# Swapping side chains on a nanobody against ribosomal protein S12

Our starting design is a 113-residue nanobody, modelled against the 40S ribosomal protein S12 from Piroplasmida. It lies across two target helices, using all three CDR loops and part of its framework. The structures and binding effects described here may be plausible, but all are predictions and none has been measured.

The target: MAEDGSPEVINYMDEDEHVTDLSTAIQKVLLFSLSHGGLVRGLHEVAKALDSKTAQVCFLSKGCSEPAYVKLVQALCKEHSIPLIETDVDSKTLGQWSGLCKYDIEGKPRKIVGATSVAVKDFGEESEALVFLQKHISKLKK

The starting nanobody: DVQLVESGGGLVQPGGSLRLSCAASESSIRGDPMAWYRQGPGEQRELVAVISSSGVSMYADSVKGRFTISRDNAKNMVYLLMSNLRPEDTAVYYCNRSDRSPWGQGTQVTVSS

Structure prediction before any mutation:
Amino acid sequence: MAEDGSPEVINYMDEDEHVTDLSTAIQKVLLFSLSHGGLVRGLHEVAKALDSKTAQVCFLSKGCSEPAYVKLVQALCKEHSIPLIETDVDSKTLGQWSGLCKYDIEGKPRKIVGATSVAVKDFGEESEALVFLQKHISKLKK
Amino acid sequence: DVQLVESGGGLVQPGGSLRLSCAASESSIRGDPMAWYRQGPGEQRELVAVISSSGVSMYADSVKGRFTISRDNAKNMVYLLMSNLRPEDTAVYYCNRSDRSPWGQGTQVTVSS
């Protein structure tokens, strides 16, 4: 039994897991940012963070829910030289990765609030996921 | 919370122009992106135009080139200049902080054929 008061959790995602794909890297980066209060979610909050230059990276889900607003986010990322990652997942999945999901007593998703866009203001602690993501961002800027 | 009041709607002939106003009170909208939405009879509310706090604007394809969104942060106001109006532009128009605020009553625009 752990004496430091930590619950018995499956710890493998912190030490035993190597990040080998972009999807896993994004999920972990979003998790760490959320845990440190550095994640903004939704087109309004994202656009505000981009315009104030407090966002370090921005993510878009696939699909078109409000094209003019998505275009605004894209334009702001370009204007402020903020990396933009257009993911291949829908807004429900991006919402889940961003903590916009309620679970029932059995641990199954009960309500998923989609997120067309999320942005990271503060990554929290360093991680293999962040290193992987940063390498990916470097390749996009060729 | 910010309170948003839309005005400037009315009855206009096809090809005409109207300027809608959105007055914000209770709090400043200076740092917020702002948007105009519309809802036609029996239709869902749709985004028409959006403007960032620094003035970058984007439009729905259906109104691009005919409508202009603008803002005056000192007066806490947002505007929508509508030109070359068509019957399909008939709707109640709403100003909002992208669903951050309660929806106001809106302002009716009617383009008679």
């Amino acid at each position: 039994m752990a004496e430091d008061g930590s619950p018995e959790v499956i710890n493998y995602m912190d030490e035993d897991e190597h990040v080998t794909d972009l999807s896993t890297a994004i999920q972990k980066v979003l998790l760490f940012s959320l845990s440190h209060g550095g994640l903004v979610r939704g087109l309004h909050e994202v656009a505000k963070a981009l315009d104030s230059k407090t966002a370090q990276v921005c993510f878009l889900s696939k699909g078109c829910s409000e094209p003019a607003y998505v275009k605004l986010v894209q334009a702001l990322c370009k204007e402020h030289s903020i990396p933009l990652i257009e993911t291949d997942v829908d807004s429900k999945t991006l919402g889940q990765w961003s903590g916009l999901c309620k679970y029932d007593i059995e641990g199954k998703p009960r309500k998923i609030v989609g997120a067309t866009s999320v942005a990271v203001k503060d990554f929290g602690e360093e991680s293999e996921a962040l290193v992987f993501l940063q390498k990916h961002i470097s390749k996009l800027k060729k | 919370d910010v309170q948003l009041v839309e005005s400037g709607g009315g009855l206009v002939q096809p090809g005409g122009s109207l300027r809608l106003s959105c007055a914000a009170s209770e709090s400043s909208i200076r740092g917020d992106p702002m948007a105009w939405y519309r809802q036609g009879p029996g239709e869902q509310r749709e985004l028409v135009a959006v403007i960032s706090s620094s003035g970058v604007s984007m439009y729905a394809d259906s109104v691009k080139g005919r409508f202009t969104i603008s803002r005056d942060n000192a007066k806490n106001m947002v505007y929508l200049l509508m030109s070359n109006l068509r019957p399909e532009d008939t709707a109640v128009y709403y100003c909002n902080r992208s669903d951050r605020s309660p929806w106001g009553q809106g302002t009716q625009v009617t383009v008679s054929s």

Numbering runs sequentially along each chain, without an antibody numbering scheme. One target helix presents H44, A47, K48 and D51, which meet the binder's D32 and P33 in CDR1, S53 and S54 in CDR2, and R97 and S98 in CDR3. The other presents A68, Y69, K71, L72 and L76, a largely hydrophobic face covered by the binder's L47, V50, S52, V56 and M58. Binder D61 adds a salt bridge to target K71.

Each mutant carries one or more swaps in the binder and is compared with the incumbent, the best design so far.

## P33V

With P33V, predicted affinity decreases sharply. The CDR1 proline nestles against target H44, A47 and K48, while the valine mutant cannot be placed on the target with any certainty. Proline's compact ring may suit this spot, but without a reliable structure the cause stays open.

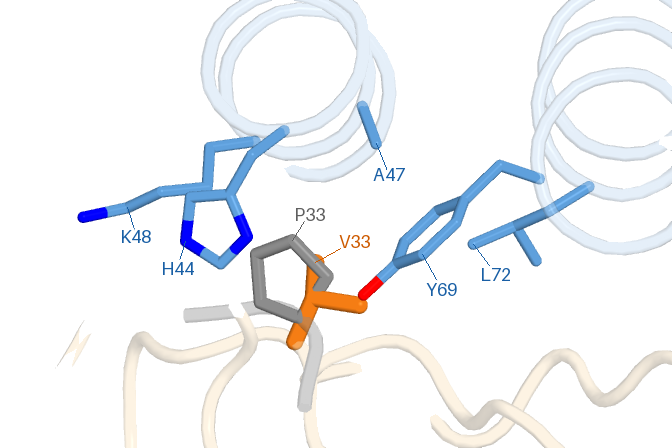
P33V near target H44, A47 and K48, with the old side chain in gray, the new one in orange and target residues in blue. Each close-up shows one of several predicted models, with close polar atoms joined by dashes; the discussion ignores those that don't recur across predictions.

## V50I

Predicted affinity decreases for V50I. In CDR2, the valine rests on target A68, Y69 and L72. Isoleucine keeps Y69 and L72 but loses A68. Both side chains are hydrophobic, so the trouble is probably shape, with the extra carbon spoiling a close fit.

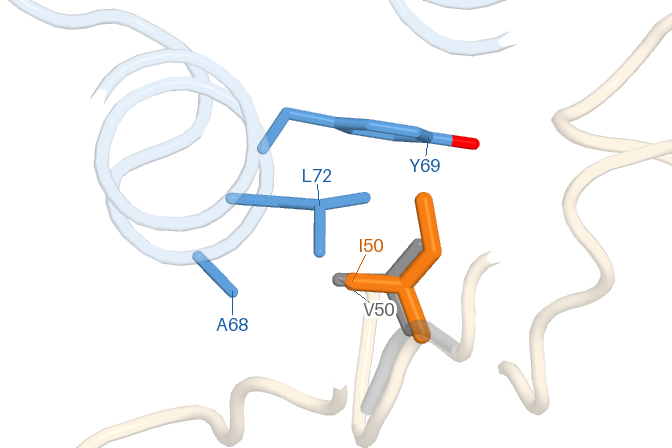
V50I beside target A68, Y69 and L72.

## I51R

I51R also decreases predicted affinity. This CDR2 isoleucine has no lasting contact with the target. Arginine finds a salt bridge to target E15, but with the nanobody docked differently. The new charge pair apparently does not make up for leaving the original arrangement.

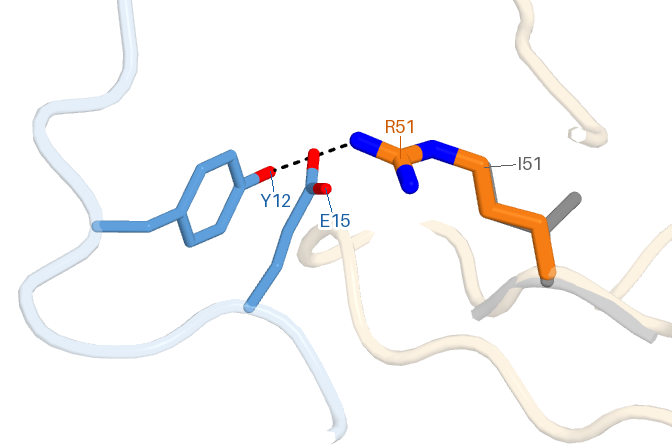
I51R with target Y12 and E15, the old binder overlaid on the new pose.

## V56S

Under V56S, predicted affinity decreases. The CDR2 valine covers target L72 and L76, whereas serine only grazes E79 in a changed pose. A small polar side chain is likely a poor partner for those leucines.

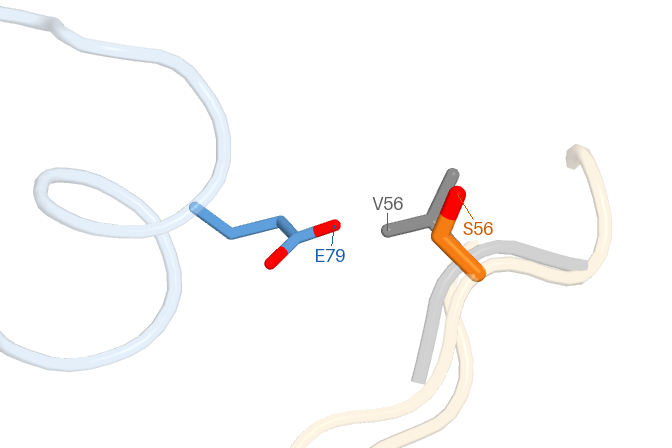
V56S near target E79, the old binder overlaid on the new pose.

## V56R + M58A

The pair V56R + M58A brings a large decrease in predicted affinity, and no dependable docking emerges. In the incumbent, these CDR2 residues together cover target A68, K71, L72 and L76. Arginine brings charge to that greasy surface and alanine removes most of methionine's reach. Either could hurt, and this mutant cannot separate them.

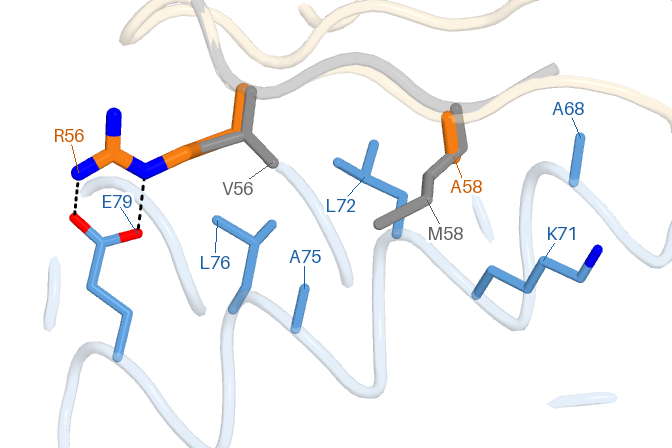
V56R + M58A with target A68, K71, L72, A75, L76 and E79.

## S98K

Predicted affinity decreases steeply with S98K. The CDR3 serine sits against target H44 and Y69 and hydrogen-bonds to the tyrosine. The lysine mutant has no trustworthy pose, perhaps because its charge would be partly buried between the helices.

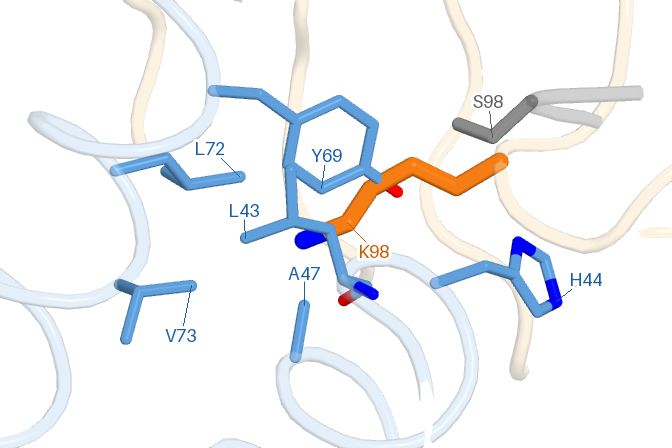
S98K overlaid on the incumbent's pose, with target L43, H44, A47 and Y69.

## S52K

For S52K, too, the decrease in predicted affinity is large. Serine in CDR2 tucks against target L72 and L76, and with lysine the model settles on no convincing complex. A long, charged side chain probably finds neither room nor enough water there.

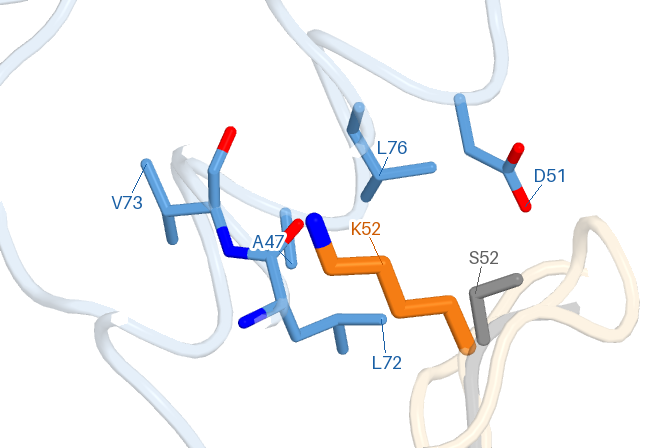
S52K overlaid on the incumbent's pose, with target D51, L72, V73 and L76.

## S54K

S54K decreases predicted affinity by a wide margin. This CDR2 serine hydrogen-bonds to target D51 through both backbone and side chain. Lysine looks like a natural partner for aspartate, yet the docking becomes uncertain. The original pose may depend on short-range hydrogen-bond geometry that an opposite charge cannot replace.

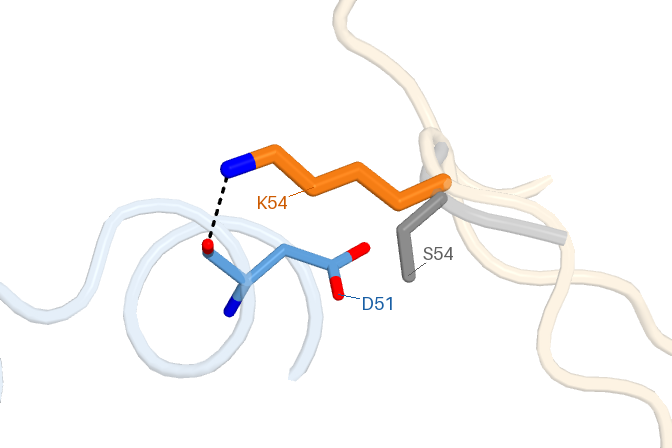
S54K beside target D51.

## D32W

Swapping in tryptophan, D32W, decreases predicted affinity. The CDR1 aspartate leans on target H44 and forms a salt bridge with K48. Tryptophan still touches K48 but gives up the charge pair and H44. The pose also shifts, and binder V56 loses target L76. Bulk seems a poor substitute for a well-placed acid.

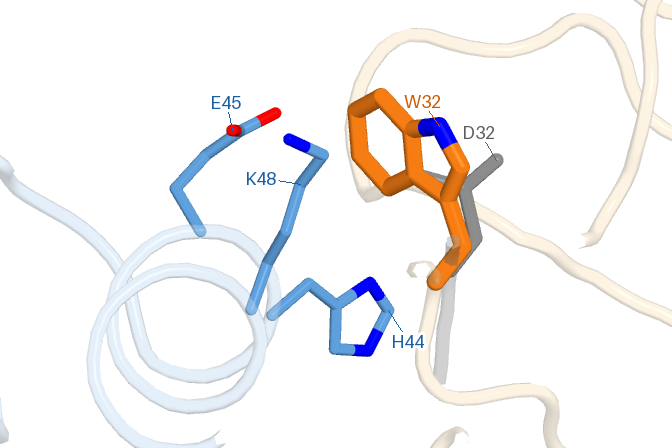
D32W with target H44, E45 and K48.

## S54Y + R97Q

Predicted affinity is essentially unchanged by S54Y + R97Q. The incumbent uses S54 to hydrogen-bond with target D51, and R97 in CDR3 to lie against H44 and bond to it through the backbone. The mutant docks another way, with its tyrosine on target Q96 and W97 and its glutamine making no regular contact. Since this is a different interface, the tie does not show that the old contacts are dispensable. Neither swap is kept.

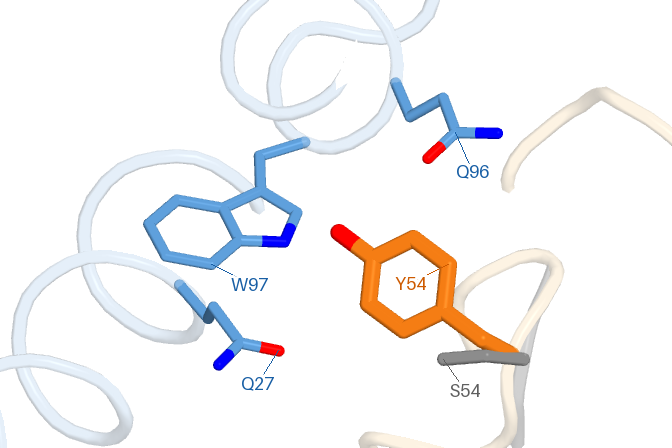
S54Y with target Q27, Q96 and W97, the old binder overlaid on the new pose.

## P33I

P33I leaves predicted affinity about level. Isoleucine keeps proline's contact with target A47 and trades H44 and K48 for D51 and L72. Meanwhile, binder D32 loses H44 and its K48 salt bridge, S52 loses L72, and K64 approaches the like-charged target K71. New packing may offset those losses, though the contacts do not explain why isoleucine is tolerated when valine is not. The incumbent keeps its proline.

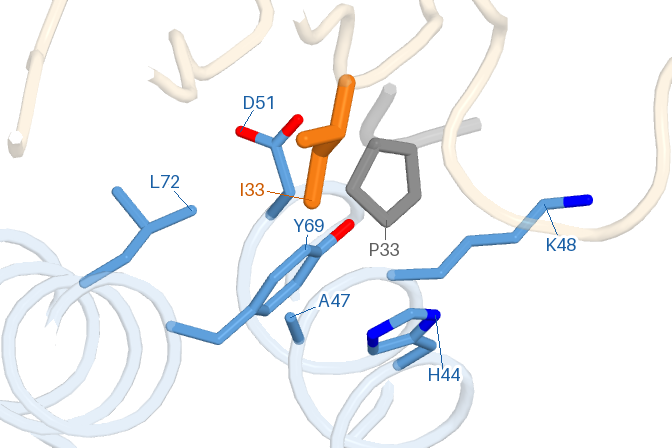
P33I among target H44, A47, K48, D51 and L72.

## Y59N

A large decrease in predicted affinity follows Y59N. The CDR2 tyrosine only brushes target A68 and K71, and asparagine still brushes A68. So small a change in contacts does not explain the result. The ring might support the nanobody's own structure, but that is a guess.

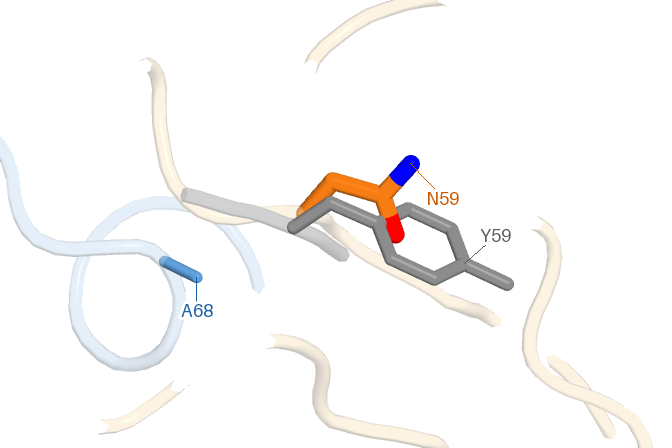
Y59N near target A68.

## G31D + V56I

With G31D + V56I, predicted affinity increases. In CDR1, aspartate only skims target K48, as glycine did. At binder position 56, isoleucine keeps target L72 and reaches E79 in place of L76. Framework Y37 also gains a hydrogen bond to target E66.

A longer hydrophobic side chain may fit better at 56, consistent with the poor showing of serine and the arginine-containing pair. An extra acid near K48 could help too, so neither swap can claim the credit. Both are carried forward in the new incumbent.

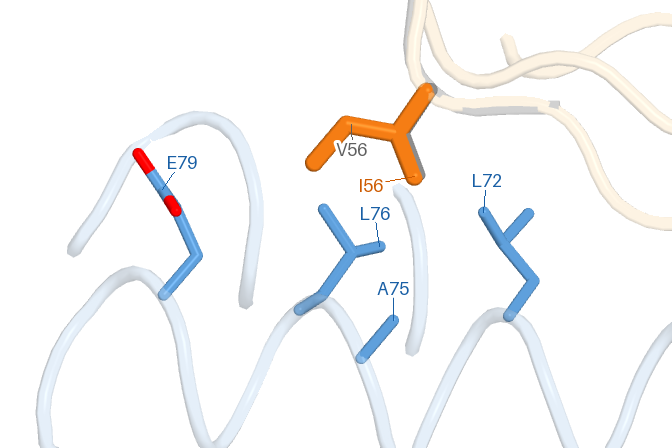
V56I with target L72, A75, L76 and E79.

## P33E

On this background, P33E decreases predicted affinity greatly. The proline now touches target Y69 as well as H44, A47 and K48, and the glutamate mutant yields no credible complex. Although K48 is nearby, a carboxylate may be too costly to bury here.

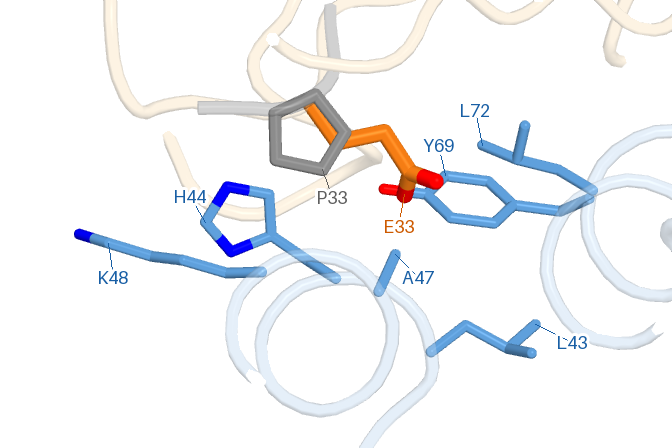
P33E overlaid on the incumbent's pose, with target H44, A47, K48 and Y69.

## P33W

Predicted affinity again decreases heavily with P33W. Proline's contacts with target H44, A47, K48 and Y69 give way to an unresolved docking, and tryptophan may simply be too big. With valine and glutamate faring badly and isoleucine only tying, the position seems to demand a particular nonpolar shape.

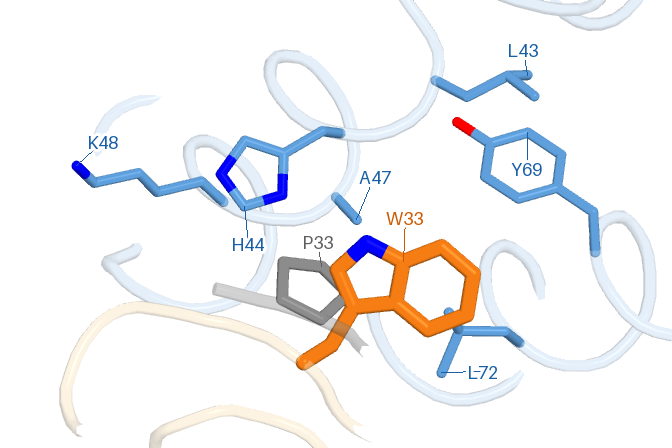
P33W with target L43, H44, A47, K48 and Y69.

## S98L

S98L increases predicted affinity. In the current incumbent, the serine contacts only target H44, without its earlier hydrogen bond to Y69. Leucine reaches L43, H44 and Y69, and binder R100 gains a hydrogen bond to H44.

There are costs: binder Y37 loses its bond to target E66, V50 loses Y69, S52 loses L72, and K64 moves near the like charge of K71. Filling a hydrophobic space between the helices plausibly outweighs them, and such a space would also explain the result with lysine. The swap is kept.

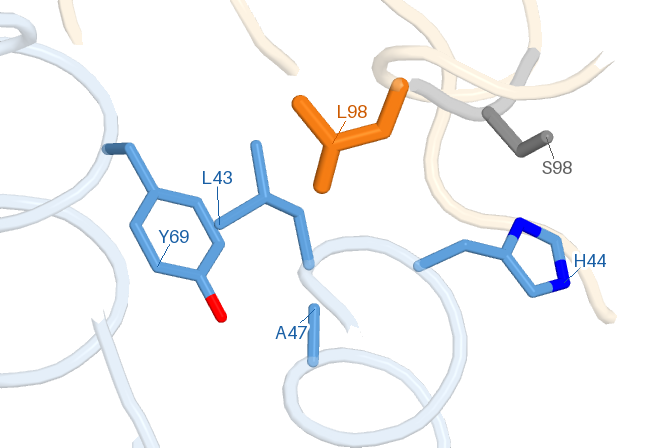
S98L among target L43, H44, A47 and Y69.

## The final design

The best design overall is G31D + V56I + S98L. Its predicted affinity is far higher than that of the start, and its interface is modelled with confidence.

Its sequence: DVQLVESGGGLVQPGGSLRLSCAASESSIRDDPMAWYRQGPGEQRELVAVISSSGISMYADSVKGRFTISRDNAKNMVYLLMSNLRPEDTAVYYCNRLDRSPWGQGTQVTVSS

CDR3 now engages the target extensively, with D99 against target L43 and R100 forming a salt bridge to E45. Binder Y59 makes a backbone hydrogen bond to target K71.

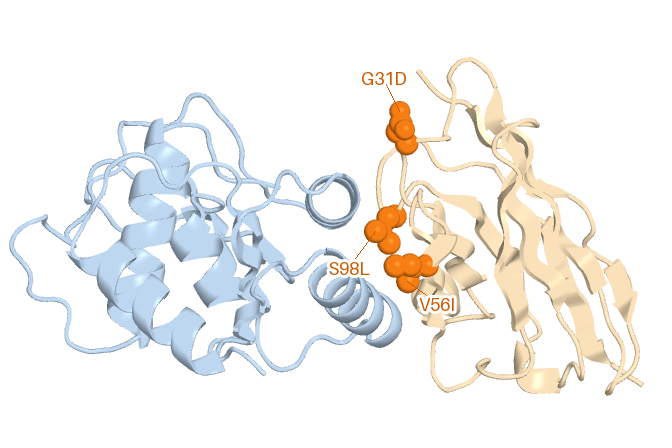
The final complex, with the target in pale blue, the binder in pale orange and side chains that differ from the start as orange spheres.

## What this target wants

The predictions favor well-fitted hydrophobic side chains over the two helices. That means leucine at binder position 98 for target L43, H44 and Y69, valine at 50 for A68 and L72, and proline at 33 for H44, A47 and K48. Isoleucine at 56 is favored in combination with D31, while L47 and M58 complete the cover around target A68.

Around that core, the favored design keeps precise polar partners: binder D32 for target K48, S53 and S54 for D51, D61 for K71, and R97 and R100 around H44 and E45. It also retains a small serine at 52 and the tyrosine at 59, despite that residue's modest contact.

The predictions argue against lysine at 52, 54 or 98, arginine at 51, tryptophan at 32 or 33, glutamate at 33 and serine at 56. Even mild changes such as P33V and V50I are disfavored, so a side chain's shape appears to matter here as much as its chemistry.